# Design review: an antibody Fv against ribonuclease VapC

Target, ribonuclease VapC from Candidatus Amesbacteria: MIILDTSAVVDLAGNKPWAIKAVANQSFFVSVVTLAEVHIGTKLSKNKTEKVALLLEKLFENKLAEVLNIDAKIAYRFATLQSELLNKGLPLAPLDGFIAATALEYKAALVTSDSDFKRVKQLKLITP

Starting Fv (H: marks the heavy chain and L: the light chain, each numbered sequentially from its first residue): VH: EVQLVQSGAEVKKPGASVKVSCKASGYSIELYGLYWVRQAPGQGLEWIGEIQLIFDYINFNEKFKSRATLTVDTSTSTAYLELSSLRSEDTAVYYCARTGPEFYWGQGTLVTVSS VL: DIQMTQSPSSLSASVGDRVTITCKASQNIYELLAWFQQKPGKAPKGLIRSASTLLSGVPSRFSGSGSGTDFTLTISSLQPEDFATYYCQQHAGEEYTFGQGTKVEIK

Predicted complex (target, then binder):
Amino acid sequence: MIILDTSAVVDLAGNKPWAIKAVANQSFFVSVVTLAEVHIGTKLSKNKTEKVALLLEKLFENKLAEVLNIDAKIAYRFATLQSELLNKGLPLAPLDGFIAATALEYKAALVTSDSDFKRVKQLKLITP
Amino acid sequence: EVQLVQSGAEVKKPGASVKVSCKASGYSIELYGLYWVRQAPGQGLEWIGEIQLIFDYINFNEKFKSRATLTVDTSTSTAYLELSSLRSEDTAVYYCARTGPEFYWGQGTLVTVSS
Amino acid sequence: DIQMTQSPSSLSASVGDRVTITCKASQNIYELLAWFQQKPGKAPKGLIRSASTLLSGVPSRFSGSGSGTDFTLTISSLQPEDFATYYCQQHAGEEYTFGQGTKVEIK
Repeated sequence: MIILDTSAVVDLAGNKPWAIKAVANQSFFVSVVTLAEVHIGTKLSKNKTEKVALLLEKLFENKLAEVLNIDAKIAYRFATLQSELLNKGLPLAPLDGFIAATALEYKAALVTSDSDFKRVKQLKLITP
Repeated sequence: EVQLVQSGAEVKKPGASVKVSCKASGYSIELYGLYWVRQAPGQGLEWIGEIQLIFDYINFNEKFKSRATLTVDTSTSTAYLELSSLRSEDTAVYYCARTGPEFYWGQGTLVTVSS
Repeated sequence: DIQMTQSPSSLSASVGDRVTITCKASQNIYELLAWFQQKPGKAPKGLIRSASTLLSGVPSRFSGSGSGTDFTLTISSLQPEDFATYYCQQHAGEEYTFGQGTKVEIK
């Protein structure tokens, strides 16, 4: 099971080979957080995010991608994760923290180009 | 139902070219990657390359890059592998395959290269 | 590019046996690995994607595990229809290389 964060979905829509290879032979998931971030960009008329939103819509319609919601289990996992990182002076941005918590709850690999996720030792990562 | 139907067996002389077709039905050829794979007699599987129209992406095994061409005609939902400058070691069964999340394979096309 | 080494190259087994086949990648391929089954004269058939995800219609006696460089295909109780050659394939590298195959024979 793989989850793409916002950076990976942007790179996939930009036809970056590393992201294409990460999703090859499989379907993937995105957090509702990534869905929100992409649509914030479209409301701000950013051309890049409009291409991302169109790609995701096509993939959702064909069951090549699915959205994961945040529930109470993920919220508790985020609280544990972020409190540990705060104690080390190395917090994630809150939205990235929820994406990491989602990946940990589902025991999924997180596909990302954001090196900040390396702070989460127990998180399986797929990177460029 | 997803199906990949390949063109028939071919016999070629060294130095010639071959063009193998792969007609897709039951899905949109634009949304999934398509592999080309070959298997020489008594040998394992060898990946030749892939084409993914949705990402405008073509990738090759370096061994074939100078001799192989991958194309898709979306109007007929047909993919093609063209392999030029054939040698006897190119004798193999050539497969097309739709990539995951569920894999579908063509029936194979025997290409025989003999003098 | 990424080399895939399967072990063993062949094995003999009886119906009901537990069979284990391994693939080792020359570098980290994360979980970007699929397993295929091929019977003589037939096209390959997908078994497993993403190292451990069982494909539709594949019997539950098949399982996959591993990440990084070391991967395993297990058949928990071998059946007569499972005598075939098995291949792993990685899709992390520039080329999507197959392992050399593992032939599972009766006896």

Every structure and effect described here is a model's prediction, and none has been tested by experiment.

## H:T99→Q and H:E102→Q

Both replacements sit in CDR-H3. H:T99 only grazes target N25, and H:E102 has no lasting contact with the target. This variant is predicted to boost binding, and it becomes the incumbent.

H:Q99 now grazes A24 as well as N25, while H:Q102 still touches nothing steadily. The larger changes are elsewhere: H:E50 forms a salt bridge with target K21, while H:Y35 loses its hydrogen bond to N25. The direct contacts don't explain the gain, and the two replacements can't be separated.

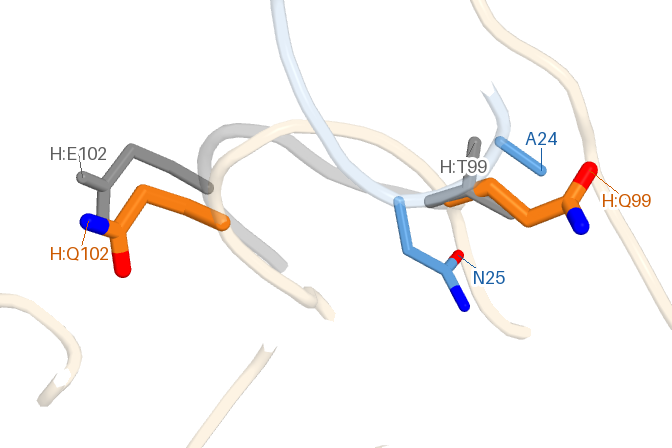
H:T99→Q and H:E102→Q, with the old side chains in gray, the new ones in orange and target residues A24 and N25 in blue. These views use one predicted model apiece and draw its polar contacts as dashes; the text goes by what most predictions agree on, which may be fewer bonds.

## H:F55→T, L:E31→I and L:H91→V

H:F55, in CDR-H2, lies against target L12, I20 and L55, and its backbone hydrogen-bonds to N15. L:E31, in CDR-L1, lightly meets several residues, including M1 and K124. L:H91, in CDR-L3, uses its side chain to hydrogen-bond to the backbone of K21 and also rests on A24 and N25. The variant is predicted to be very harmful, so the incumbent stays.

The modelled binder settles in a different pose. H:T55 finds no steady partner, L:I31 leans on L12, and L:V91 ends up against N62. Threonine is smaller and more polar than phenylalanine, so it probably fills the greasy L12/I20/L55 patch poorly, though any of the three replacements could contribute.

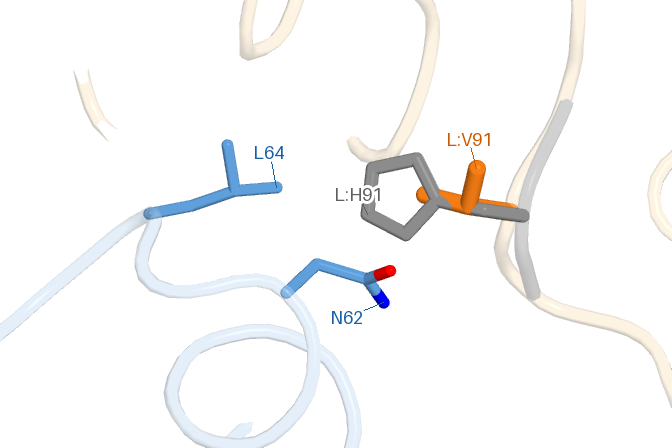
L:H91→V, with the old binder laid onto the new pose and target residues N62 and L64 shown.

## H:F55→N and L:G93→P

The same phenylalanine, with the contacts described above, becomes asparagine. In CDR-L3, L:G93 does little more than brush K21 and becomes proline. Predicted affinity decreases sharply, and the incumbent is kept.

Neither new residue is placed confidently, so their contacts can't be read. A polar asparagine would be expected to suit the nonpolar patch badly, but the proline may also share the blame.

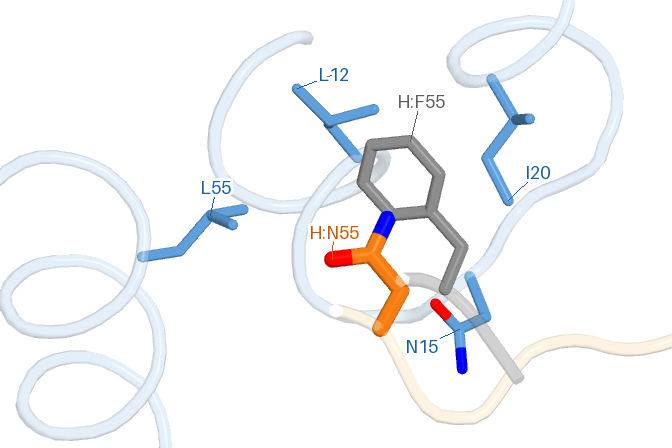
H:F55→N beside target residues L12, N15, I20 and L55.

## L:H91→N, L:E94→D and L:E95→D

All three replacements fall in CDR-L3. L:H91 hydrogen-bonds to the backbone of K21 and touches A24 and N25; L:E94 holds K21 through a backbone hydrogen bond; L:E95 has no steady contact. This variant outperforms the incumbent in silico and replaces it.

L:N91 keeps the bond to K21's backbone and adds one to N25. L:D94 now forms a salt bridge with K21, while L:D95 remains idle. Nearby, H:G100 gains a backbone-to-backbone hydrogen bond with A24, but H:E50 gives up its salt bridge. An acid facing a lysine is a plausible source of the gain, though the replacements aren't isolated.

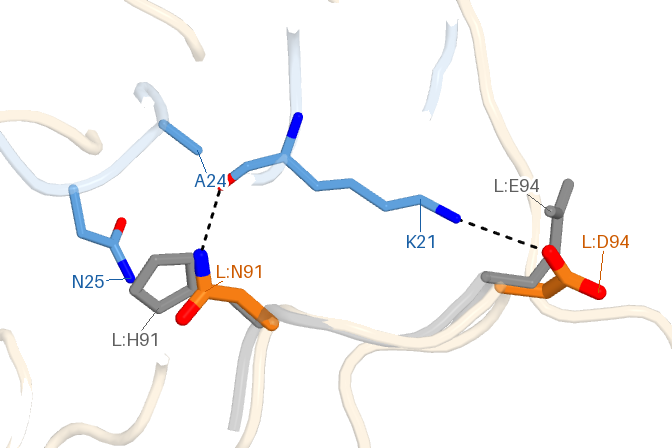
L:H91→N and L:E94→D, with target residues K21, A24 and N25.

## H:Y32→S and H:F55→Y

H:Y32, in CDR-H1, rests on target L64. H:F55 still covers L12, I20 and L55, now touching V23 too, with its backbone bonded to N15. Together these replacements are predicted to diminish binding severely, and the incumbent is retained.

H:Y55 reproduces every contact of the phenylalanine, whereas H:S32 has no steady contact at all. The likelier cause is therefore the loss of the aromatic ring beside L64, since serine is too small to replace it.

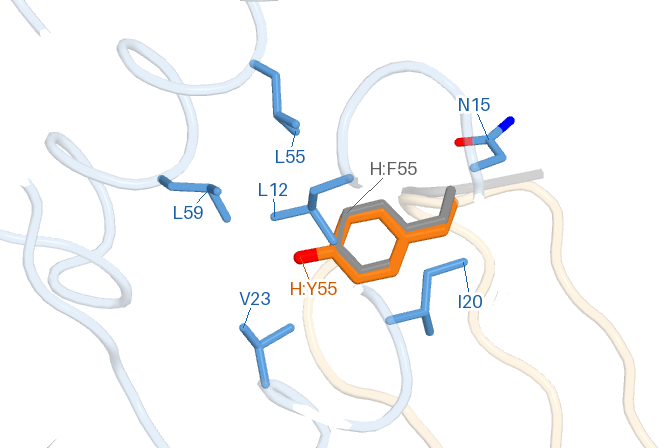
H:F55→Y near target residues L12, N15, I20, V23, L55 and L59.

## H:Q52→W and L:Y96→I

H:Q52, in CDR-H2, makes only slight contact with I20 and A24. L:Y96, in CDR-L3, lies along K21. The paired replacements are predicted to be helpful, and this variant is the new incumbent.

H:W52 now rests firmly on I20 and A24, while L:I96 merely skims K21. The salt bridge from H:E50 to K21 returns, though L:N91 loses its bond to K21's backbone. A large aromatic ring suits nonpolar I20 and A24 better than glutamine does, which may account for the gain; the isoleucine's share is unknown.

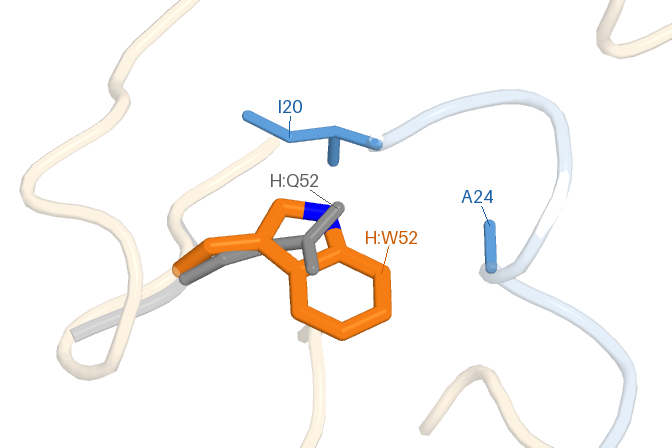
H:Q52→W beside target residues I20 and A24.

## H:G100→A and H:P101→I

Both residues are in CDR-H3. H:G100 joins its backbone to that of A24, and H:P101 sits against Q26. The variant underperforms the incumbent in silico and isn't carried forward.

H:A100 loses the link to A24 and rests on N25 instead. H:I101 gains a backbone link to N25 and covers both Q26 and S27, while H:L31 drops its contact with K58. Isoleucine's added contacts evidently don't compensate; the lost A24 link is one possible reason.

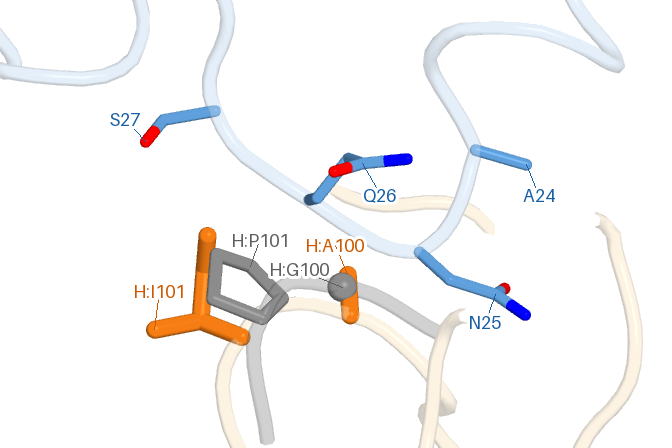
H:P101→I and H:G100→A, with target residues A24, N25, Q26 and S27.

## H:L31→R and L:R49→Q

H:L31, in CDR-H1, covers K58 and N62. L:R49, a framework residue, lies on Q26. This variant is predicted to be strongly harmful, leaving the incumbent in place.

On paper the new contacts look rich: H:R31 forms a salt bridge with E61 and hydrogen-bonds to the backbone of K58, and L:Q49 reaches the backbone of N25 while staying on Q26. One possible cost is that arginine brings a positive charge next to K58, but the contacts alone don't settle the matter.

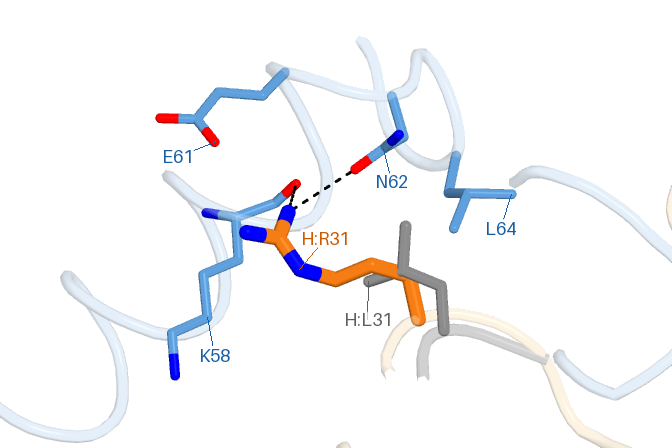
H:L31→R among target residues K58, E61, N62 and L64.

## H:L31→V, H:E50→N and H:F55→Y

H:L31 covers K58 and N62, H:E50 in CDR-H2 pairs with K21, and H:F55 fills the L12/I20/L55 patch. With all three replaced, predicted affinity decreases, and the incumbent holds.

H:V31 and H:Y55 keep their predecessors' contacts. H:N50 has no steady partner, so the salt bridge to K21 is gone. Losing that charge pairing is the most visible deficit and perhaps the main one.

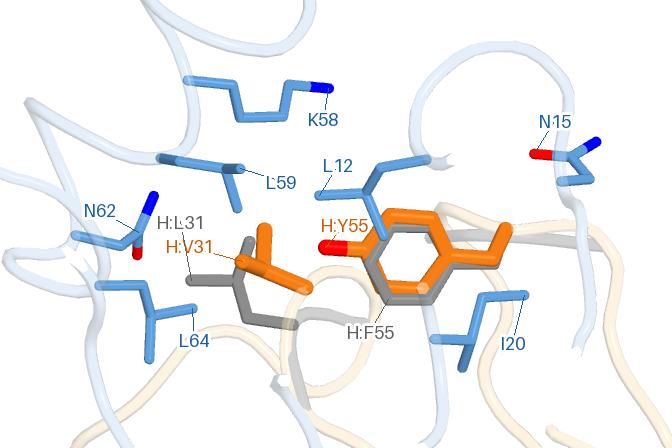
H:F55→Y and H:L31→V, with target residues L12, N15, I20, K58, L59, N62 and L64.

## H:W52→Q and H:Y57→K

Here H:W52, resting on I20 and A24, returns to glutamine. Its CDR-H2 neighbor H:Y57, which lies on P17 and I20, becomes lysine. The variant is predicted to diminish binding drastically, and the incumbent is unchanged.

Neither new side chain has a confident placement. Both replacements trade an aromatic ring for a polar or charged chain over nonpolar residues, a likely mismatch, but their shares can't be divided.

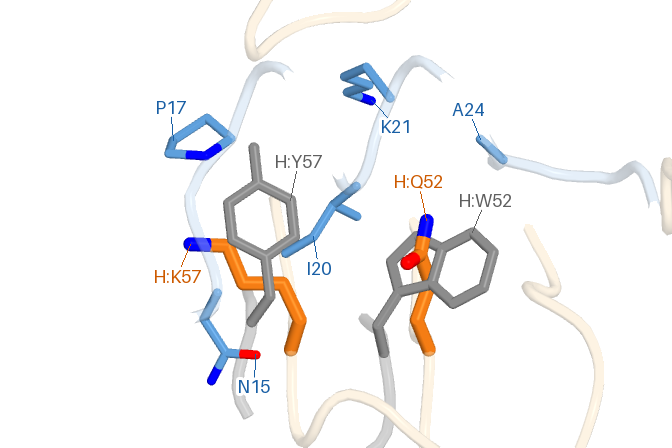
H:Y57→K and H:W52→Q near target residues N15, P17, I20, K21 and A24.

## H:Y32→A and H:E50→D

H:Y32 rests on L64, and H:E50 forms its salt bridge with K21. Once both are replaced, the variant falls far behind the incumbent in silico and is set aside.

H:A32 has no steady contact, and H:D50 only skims K21. Alanine lacks the ring that covers L64, and aspartate, though still acidic, is shorter than glutamate. Either loss could matter.

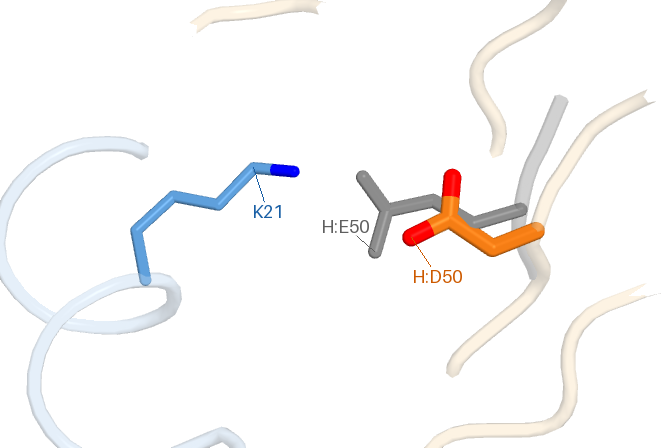
H:E50→D facing target residue K21.

## L:Y30→E and L:A92→G

L:Y30, in CDR-L1, covers L125 and I126 and hydrogen-bonds to T127, including its backbone. L:A92, in CDR-L3, makes a passing contact with K21. The pair is predicted to be harmful, and the incumbent remains.

L:E30 keeps I126 and the bond to T127's backbone but loses L125, and L:G92 touches nothing steadily. A charged, nonaromatic side chain probably suits this leucine and isoleucine less well than tyrosine.

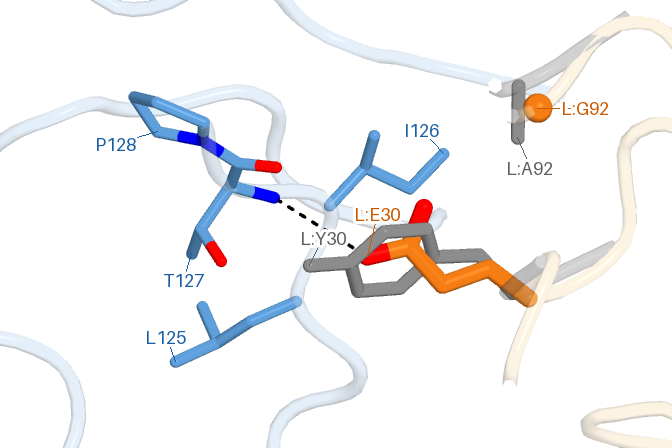
L:Y30→E and L:A92→G, with target residues L125, I126, T127 and P128.

## H:F55→Y and L:N91→H

H:F55 keeps its place over L12, I20 and L55. L:N91 now has only light contact with K21, A24 and N25. This variant is predicted to be harmless, performing about the same as the incumbent, which is kept.

H:Y55 again matches the phenylalanine's contacts. L:H91 hydrogen-bonds to N25 and to K21's backbone, yet this brings no predicted advantage. Both aromatic residues seem to serve at position 55, unless two opposing effects cancel.

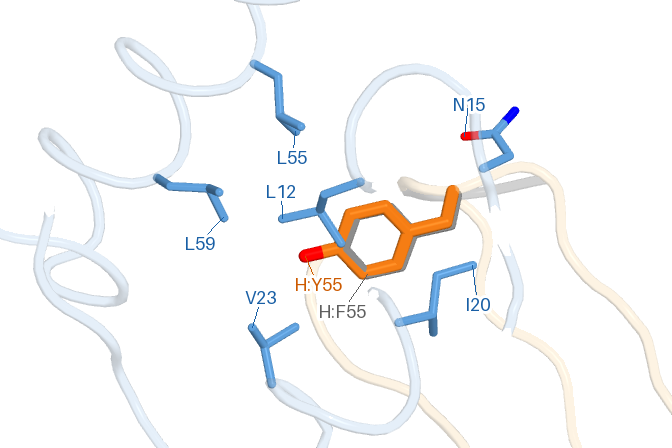
H:F55→Y beside target residues L12, N15, I20, V23, L55 and L59.

## L:S50→D and L:G93→R

L:S50, in CDR-L2, hydrogen-bonds to Q26, and L:G93 grazes K21. With both replaced, the variant is predicted to be harmful, and the incumbent stands.

L:D50 keeps its bond to Q26 and gains contact with it, while L:R93 still only grazes K21. Placing arginine near a lysine of like charge is a plausible penalty, though L:D50 isn't cleared.

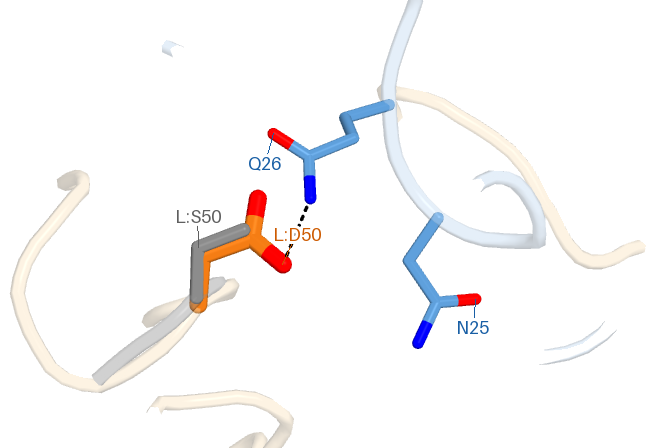
L:S50→D beside target residues N25 and Q26.

## The best design

The best design is the variant that introduced H:W52 and L:I96. It also carries H:Q99, H:Q102, L:N91, L:D94 and L:D95, and its predicted binding is far better than the starting Fv's.

Best Fv: VH: EVQLVQSGAEVKKPGASVKVSCKASGYSIELYGLYWVRQAPGQGLEWIGEIWLIFDYINFNEKFKSRATLTVDTSTSTAYLELSSLRSEDTAVYYCARQGPQFYWGQGTLVTVSS VL: DIQMTQSPSSLSASVGDRVTITCKASQNIYELLAWFQQKPGKAPKGLIRSASTLLSGVPSRFSGSGSGTDFTLTISSLQPEDFATYYCQQNAGDDITFGQGTKVEIK

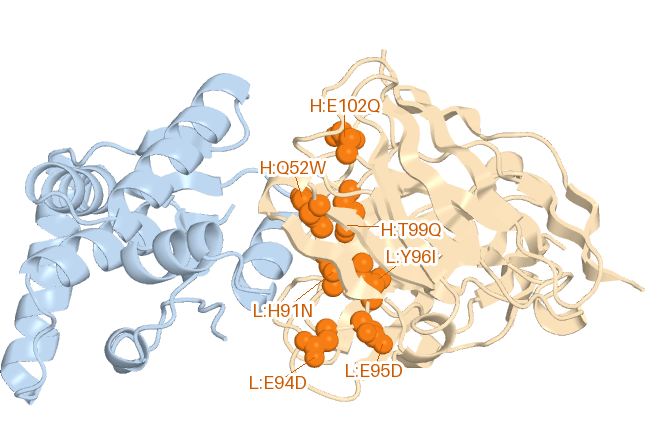
The whole complex, target in pale blue and binder in pale orange, with side chains that differ from the start as orange spheres.

## What this target wants from a binder

The predictions favor a heavy chain that lays aromatic side chains over the target's nonpolar surface. Position H:55 wants phenylalanine or tyrosine over L12, I20 and L55; threonine and asparagine appear only in variants that fare much worse. Tryptophan at H:52 is favored over glutamine in both directions tried, though always alongside another replacement. Tyrosine at H:32 looks important beside L64, since both small substitutes accompany large predicted losses. Tyrosine also seems the safer choice at H:57 and L:30.

K21 calls for acidic partners. Glutamate at H:50 is the best supported, as asparagine and aspartate both occur in weaker variants. At L:94, aspartate belongs to the best design, where it holds K21 through its backbone.

The predictions advise against adding positive charge near K21 or K58, and against disturbing H:G100 and H:P101 together. Because replacements were always combined, these are leanings rather than isolated effects. New contacts alone are also a poor guide: H:R31 gains several in a variant predicted to bind much worse.